# Side-chain replacements in a nanobody against a DUF3305 domain-containing protein

The target was a DUF3305 domain-containing protein from an unclassified Terasakiella.

Target sequence: MQIQETMPLGVLVERRKIDHPWQEFAWHVFGVLPGARDDADWETISMEEKQAVYLAKTMNVDLYQRETEGYKNNLESGQPAIFVVLRQGEEEDEHEVDPFLITACPYEAADYLESGEEIVEAVPMPDGVRIWVENFVREHHVEQKFKKRRLRRQEDGLARRIPVRGGRA

Starting nanobody, numbered sequentially rather than by an antibody scheme: QVQLVESGGGLVQPGGSLRLSCVDSRSSSILDTYNWYRQAPGKERELVAALLSSGVPIYADSVKGRFTISRDNAKNTVYLQMRDLKPEDTAVYYCNLRDGRTGLPGPWGQGTQVTVSS

Here is the predicted structure of the unmutated complex.
Amino acid sequence: MQIQETMPLGVLVERRKIDHPWQEFAWHVFGVLPGARDDADWETISMEEKQAVYLAKTMNVDLYQRETEGYKNNLESGQPAIFVVLRQGEEEDEHEVDPFLITACPYEAADYLESGEEIVEAVPMPDGVRIWVENFVREHHVEQKFKKRRLRRQEDGLARRIPVRGGRA
Amino acid sequence: QVQLVESGGGLVQPGGSLRLSCVDSRSSSILDTYNWYRQAPGKERELVAALLSSGVPIYADSVKGRFTISRDNAKNTVYLQMRDLKPEDTAVYYCNLRDGRTGLPGPWGQGTQVTVSS
């Protein structure tokens, strides 16, 4: 059975003025914010002549047991990250981008690079999130190893020494 | 004005290794994202690996643990180190960039052929 855990994170988005003939602004993911309001909707955090930062929305990072290899890869990379996918905003919106997905899994993020139409960026994983992801991986990742095991002799009146999956799942 | 030139392809036996290079002829920005795609005959182009502007790499599931993307800023070169190559890795490999200042996709390179056969 796959296990799901969830943590809300605010998505901070930067708009920066650029010198380009067809495009006045460039958009980037600025960061993620634990503890952001659930109903955040493009709140201005700062506004300067060439740079604006918004709290665009609060989104869930979900953890799945099937993705623990990805989470482990991320954590071991030396740059633990949260991946954020931005897509084109709707025509009536002032904001040209729309945060569509956040994930701790680099493989899930890679799926959104296939079209070349979405922006995928990585921001530092906040320490509280890193600890949460580490705990999830520790509790749930080991099950793949034990699918390969031939059962040891175990079925004598006690085969009986089958490894317990609790701490080894 | 922007040109990306791929090289390093070739014929290799299963289990072998190759390192592809992508040379970016322009003044590069550390904000750029670099991607490697591949296209096998009769198939759609698919992502292989990306190096995000943050320096964080992303890999397709089919190549995870076997391929490594990296960048040498002094040489304006992005590499794709391929190990444990399999026949299904046979394709033309292309590099592409996304301009970090504008967010717009940049040009495609011409491609380099990788053939994995016994």

All structures and effects on binding described here were predicted by computer, and none were measured.

1. The first variant combined V56Y and I58L in the binder's CDR2. Val56 had rested against the target's Gln79, Phe83 and Ala122, and Ile58 against Phe83 and Ala110. The pair was predicted to bind far better and became the running best. Tyr56 kept the valine's partners, reached Ser77 and Ala81, and hydrogen-bonded to Asn74, while Leu58 added Pro106 and Ala109. Fuller coverage of the largely nonpolar surface around Phe83 probably helped, though neither replacement can be credited alone.

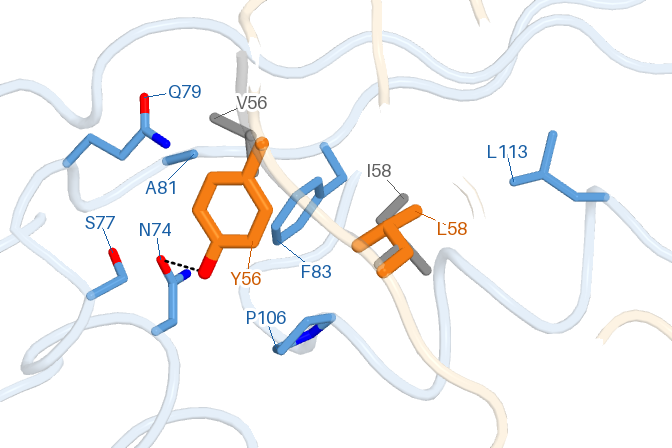
V56Y and I58L near target Asn74, Phe83 and Pro106, with old side chains in gray, new ones in orange and target residues in blue. Dashes in these pictures mark polar contacts in a single prediction; the text follows the consensus of the predictions, so the two can differ.

2. Y56W came with L104R in CDR3. Tyr56 had spanned the target patch from Asn74 to Ala122, whereas Leu104 had only grazed the target's His20 and Gln23. The combination was computed to be favorable, and both were carried forward. Trp56 gave up the hydrogen bond to Asn74 but made one to the Gln79 backbone and extended to Pro106. Arg104 hydrogen-bonded to Gln23. The broader ring, the polar partner for Gln23, or both could account for the gain.

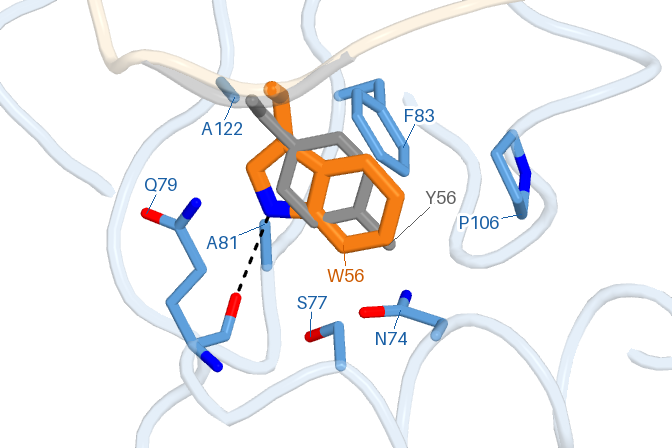
Y56W with target Asn74, Gln79, Phe83 and Pro106.

3. G100A added a methyl group in CDR3, where the glycine backbone had hydrogen-bonded to the target's His28. Predicted binding was far worse, and the running best stood. Ala100 only brushed Trp27 and Ile119. The binder also shifted, so that its framework residues Tyr37 and Leu47 lost their hydrogen bonds to the target's Leu113 and Glu114. The loop may need glycine's small size or its unusual backbone freedom here.

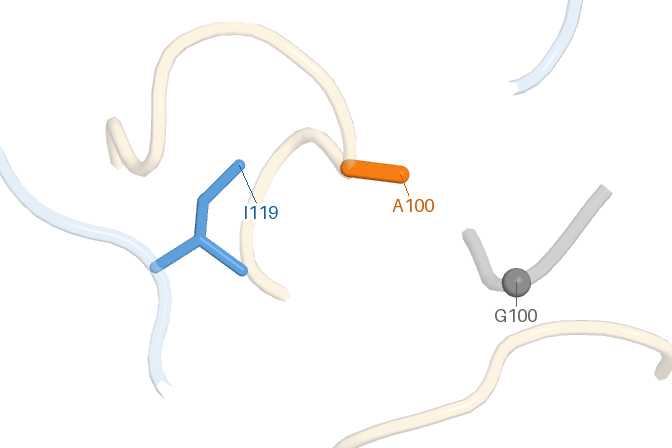
G100A beside target Ile119.

4. S54Y and W56V moved the aromatic bulk within CDR2. Ser54 had lain at the fringe of the target's Gln79 and Ala122, while Trp56 had covered the patch around Phe83. This variant was predicted to bind worse and was dropped. Tyr54 settled against Ala122 and Pro124, but Val56 retained only Ala81, Phe83 and Ala122. The added ring apparently could not make up for the lost one.

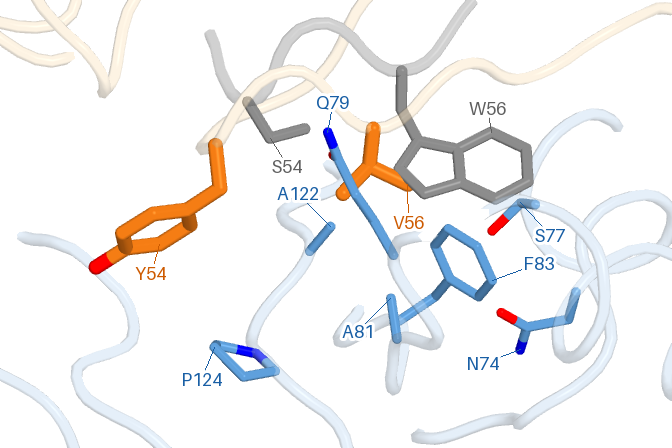
W56V and S54Y with target Ala81, Phe83, Ala122 and Pro124.

5. L52A shortened a CDR2 side chain that had been in contact with the target's Phe83, Val120 and Glu121. The replacement was computed to be strongly unfavorable and was not kept. The binder adopted a different pose, with Ala52 against the target's Gln23. A methyl group may be too small to support the original arrangement.

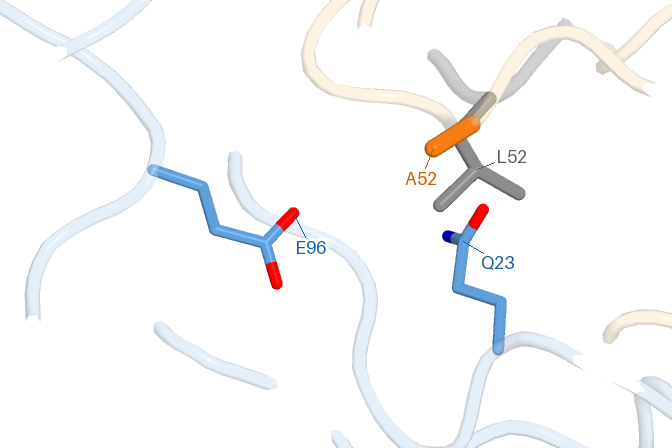
L52A with target Gln23 and Glu96.

6. G103N gave a side chain to a CDR3 position that had scarcely reached the target's Ile119. Binding was predicted to be better, making this the running best. Asn103 hydrogen-bonded to the Trp27 backbone and to Glu121, and lay against His28 and Ile119. A short amide can both donate and accept hydrogen bonds, and here it probably helped by bridging two target strands.

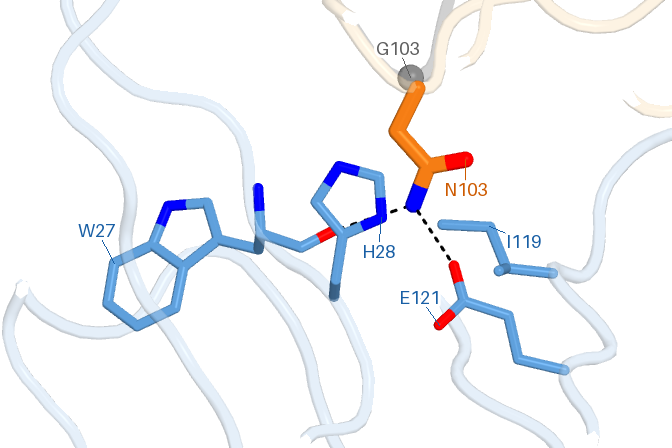
G103N among target Trp27, His28, Ile119 and Glu121.

7. W56V was next paired with R101I in CDR3. Trp56 had made its broad contact around the target's Phe83, and Arg101 had hydrogen-bonded to the Asp19 backbone. The computed effect was unfavorable, so neither was retained. Val56 touched only Phe83 and Ala122, and Ile101 exchanged the hydrogen bond for packing against Ile18. As in variant 4, losing the large ring was a plausible cause, although it was not tested alone.

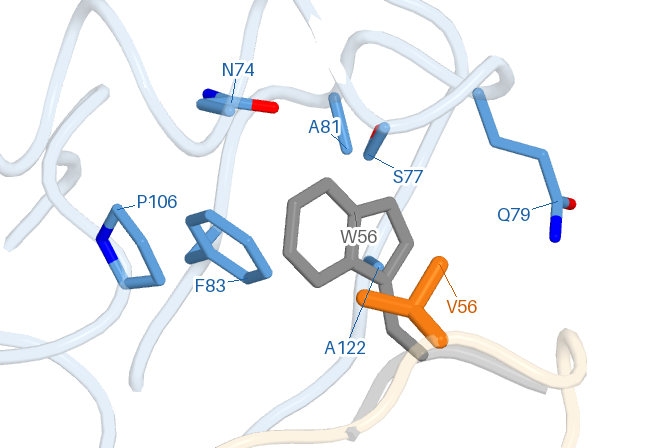
W56V with target Asn74, Ser77, Phe83 and Ala122.

8. L52I and L58Y replaced both CDR2 leucines. Leu52 had touched the target's Phe83 and Glu121, and Leu58 had nestled among Phe83, Pro106, Ala109 and Ala110. With binding predicted to be worse, both leucines stayed. Ile52 kept its partners and added Leu113, whereas Tyr58 gained Tyr107 but lost Phe83 and Ala109. A rigid ring may fit less well than leucine between the target's strand and helix, though the isoleucine could also have contributed.

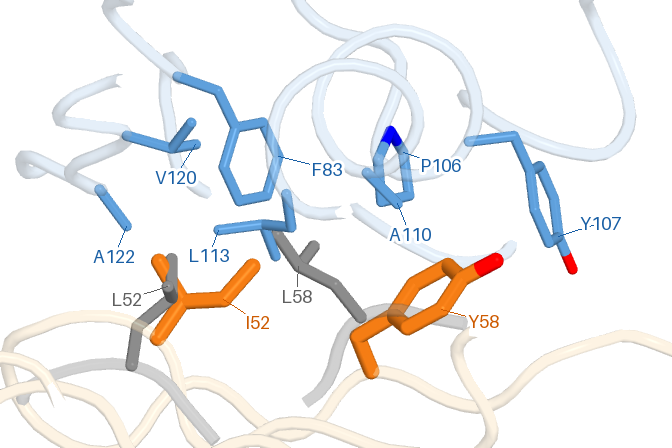
L58Y and L52I with target Phe83, Pro106, Tyr107 and Leu113.

9. S54M and W56T again altered the binder's serine at the edge of target Gln79 and Ala122 and its tryptophan over Phe83. The pair was computed to be unfavorable and was set aside. Met54 reached Gln79, Ala122 and Val123, but Thr56 held on to Phe83 alone. Once more, extra contact at position 54 did not appear to compensate for a small residue at 56.

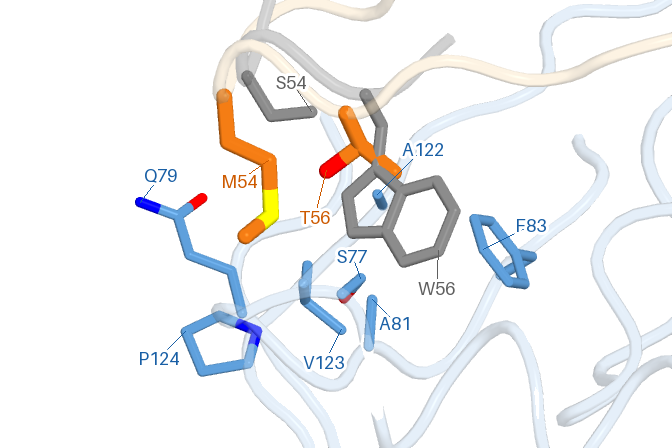
W56T and S54M with target Gln79, Phe83, Ala122 and Val123.

10. N103F put an aromatic ring in place of the binder's amide, which had linked the target's Trp27 and Glu121. The variant was predicted to bind far worse, and Asn103 remained. Phe103 lay against Arg87, Gln88, Val97 and Ile119, while the binder's Gly100, Arg101 and Thr102 lost their respective contacts with His28, Asp19 and Ile18. Bulky and unable to make the amide's hydrogen bonds, the ring seems to have displaced the loop.

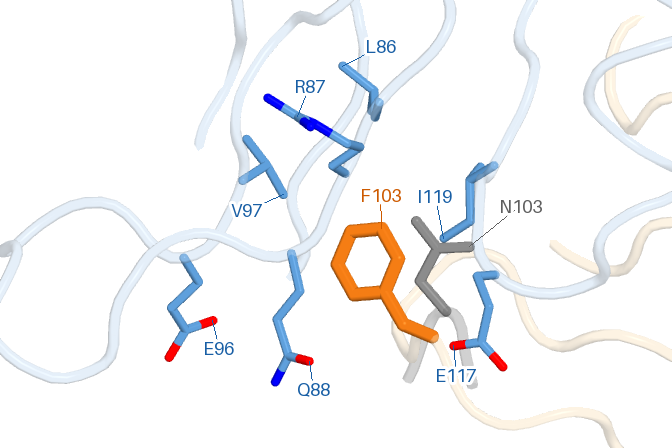
N103F with target Arg87, Gln88, Val97 and Ile119.

11. R101N shortened and neutralized the CDR3 residue that had hydrogen-bonded to the target's Asp19 backbone. Predicted binding was about the same, and the running best was unchanged. Asn101 made only marginal contacts, and the binder's Gly100 lost its bond to His28. Meanwhile, its Arg98 bonded to the target's Glu118 backbone and its Arg104 formed a salt bridge with Glu96. These gains may have offset the losses. Evidently, losing the His28 bond need not be costly, so that alone probably did not explain variant 3.

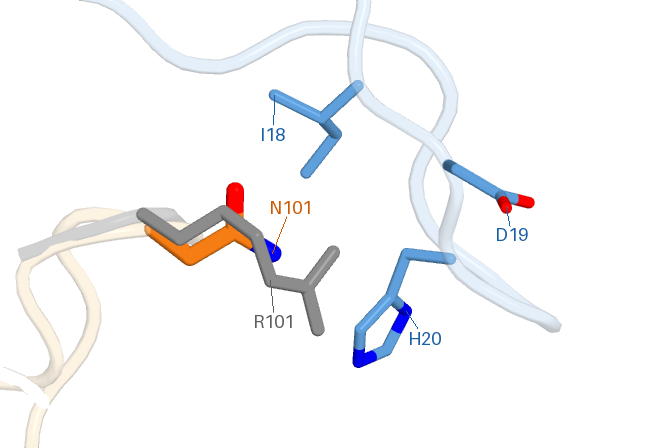
R101N near target Ile18, Asp19 and His20.

12. L52F was combined with Y59K in CDR2. Leu52 had rested on the target's Phe83 and Glu121, while Tyr59 had been only lightly in touch with Tyr107 and Ala110. The result was computed to be very unfavorable, and neither replacement was adopted. Phe52 added Val120 and Ala122, Lys59 remained peripheral, and the binder's Leu58 came away from Phe83. Crowding by the new ring was possible, but the contacts did not clearly explain so large a decline.

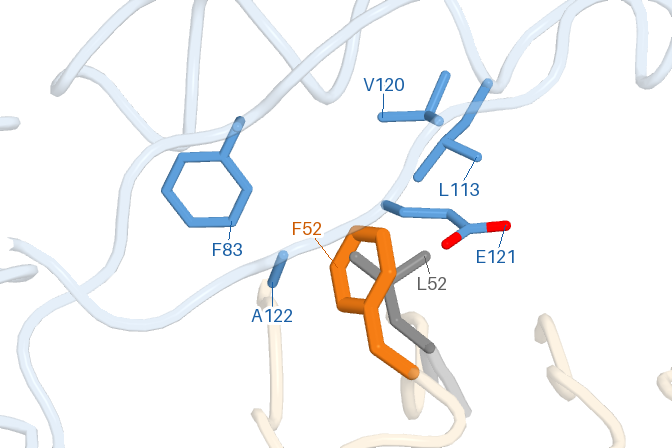
L52F with target Phe83, Val120, Glu121 and Ala122.

13. R98L removed a positive charge from CDR3, where the arginine had leaned on the target's Ile119. Far worse binding was predicted, so Arg98 was kept. The complex could not be modelled with confidence, leaving no new contacts to interpret. Arginine's reach and charge may suit the neighboring acidic stretch, which includes the target's Glu117 and Glu118, although it had made no salt bridge there in the running best.

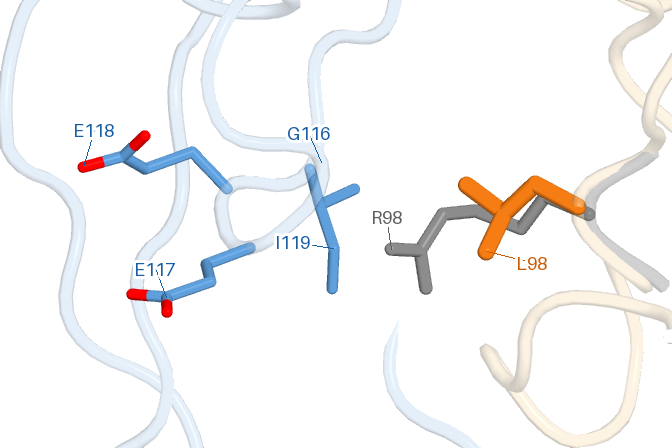
R98L overlaid on the earlier design's pose, with target Gly116, Glu117, Glu118 and Ile119.

14. L52V trimmed one carbon from the binder side chain that had touched the target's Phe83 and Glu121. The replacement was computed to be roughly neutral and was not carried forward. Val52 only skimmed Leu113, Val120 and Ala122, but the binder's neighboring Ser53 gained a hydrogen bond to the Ala122 backbone. Given the alanine result, this position seemed to need moderate bulk more than leucine's exact contacts.

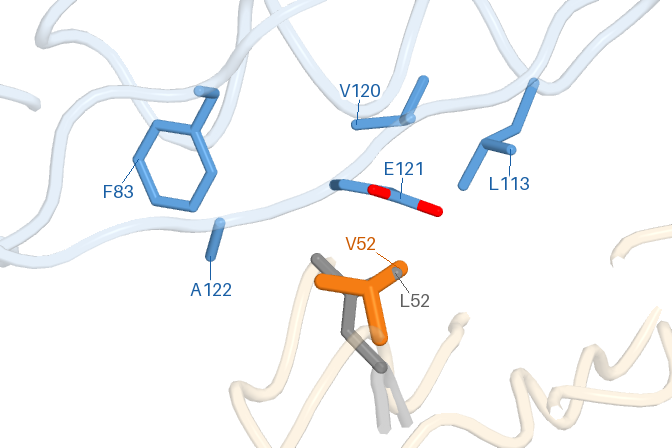
L52V with target Phe83, Leu113, Val120 and Ala122.

15. A50I in CDR2 and G100T in CDR3 introduced branched side chains at two small positions. Ala50 had barely met the target's Leu113, and the Gly100 backbone had bonded to His28. The variant was predicted to bind much worse and was discarded. No reliable pose emerged. The outcome agreed with the apparent need for glycine at 100, but the separate effect of Ile50 remained unknown.

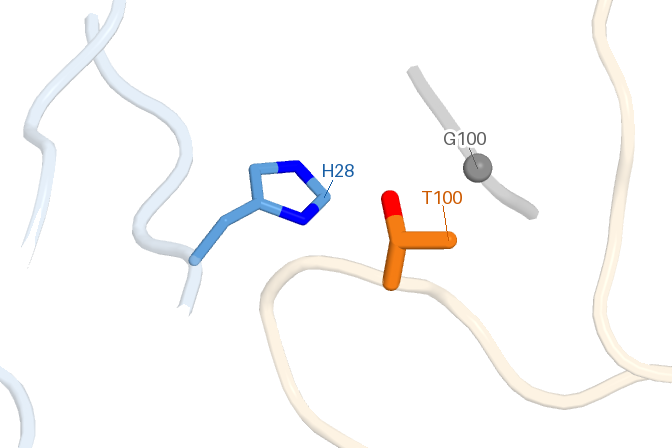
G100T overlaid on the earlier design's pose, with target His28.

16. L58K and Y59L changed adjacent CDR2 residues. Leu58 had sat among the target's Phe83, Pro106, Ala109 and Ala110, with Tyr59 at the margin of Tyr107 and Ala110. Together they were computed to be highly unfavorable, and the running best held. The binder moved to another pose, with Lys58 against the target's Trp22 and Leu59 just reaching it. Burying a charge in the original nonpolar site would probably be costly, though losing Tyr59 may also have mattered.

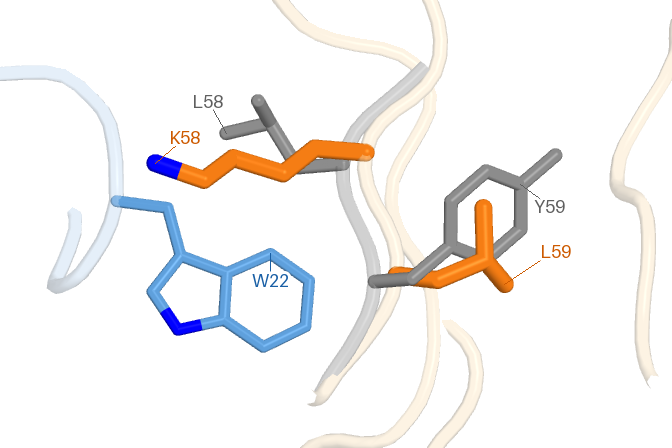
L58K and Y59L beside target Trp22.

The overall best was variant 6, which differed from the start by V56W, I58L, G103N and L104R. It was predicted to bind far better than the starting nanobody, with a confidently modelled interface.

Final sequence: QVQLVESGGGLVQPGGSLRLSCVDSRSSSILDTYNWYRQAPGKERELVAALLSSGWPLYADSVKGRFTISRDNAKNTVYLQMRDLKPEDTAVYYCNLRDGRTNRPGPWGQGTQVTVSS

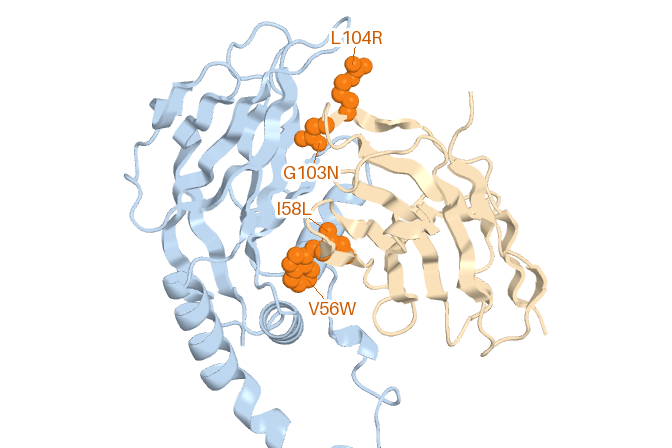
The whole final complex, with the target in pale blue, the binder in pale orange and the side chains that differ from the start as orange spheres.

For this target, the predictions favored covering the surface around Phe83 with CDR2: a large aromatic at binder position 56, preferably tryptophan, leucine at 58, and leucine or valine at 52. Alongside these, the untested framework residues Tyr37 and Leu47 held the target helix at Leu113 and Glu114. In CDR3, the predictions favored arginine at 98, glycine at 100 and asparagine at 103 to bridge the target's Trp27 and Glu121. Arginine at 104 gave the target's Gln23 a polar partner, though its benefit was never isolated, and position 101 accepted arginine or asparagine.

The predictions argued against alanine at binder position 52, leucine at 98, a side chain at 100 and phenylalanine at 103. On the less direct evidence of paired replacements, they also disfavored small residues at 56, phenylalanine at 52, tyrosine or lysine at 58, and replacing Tyr59.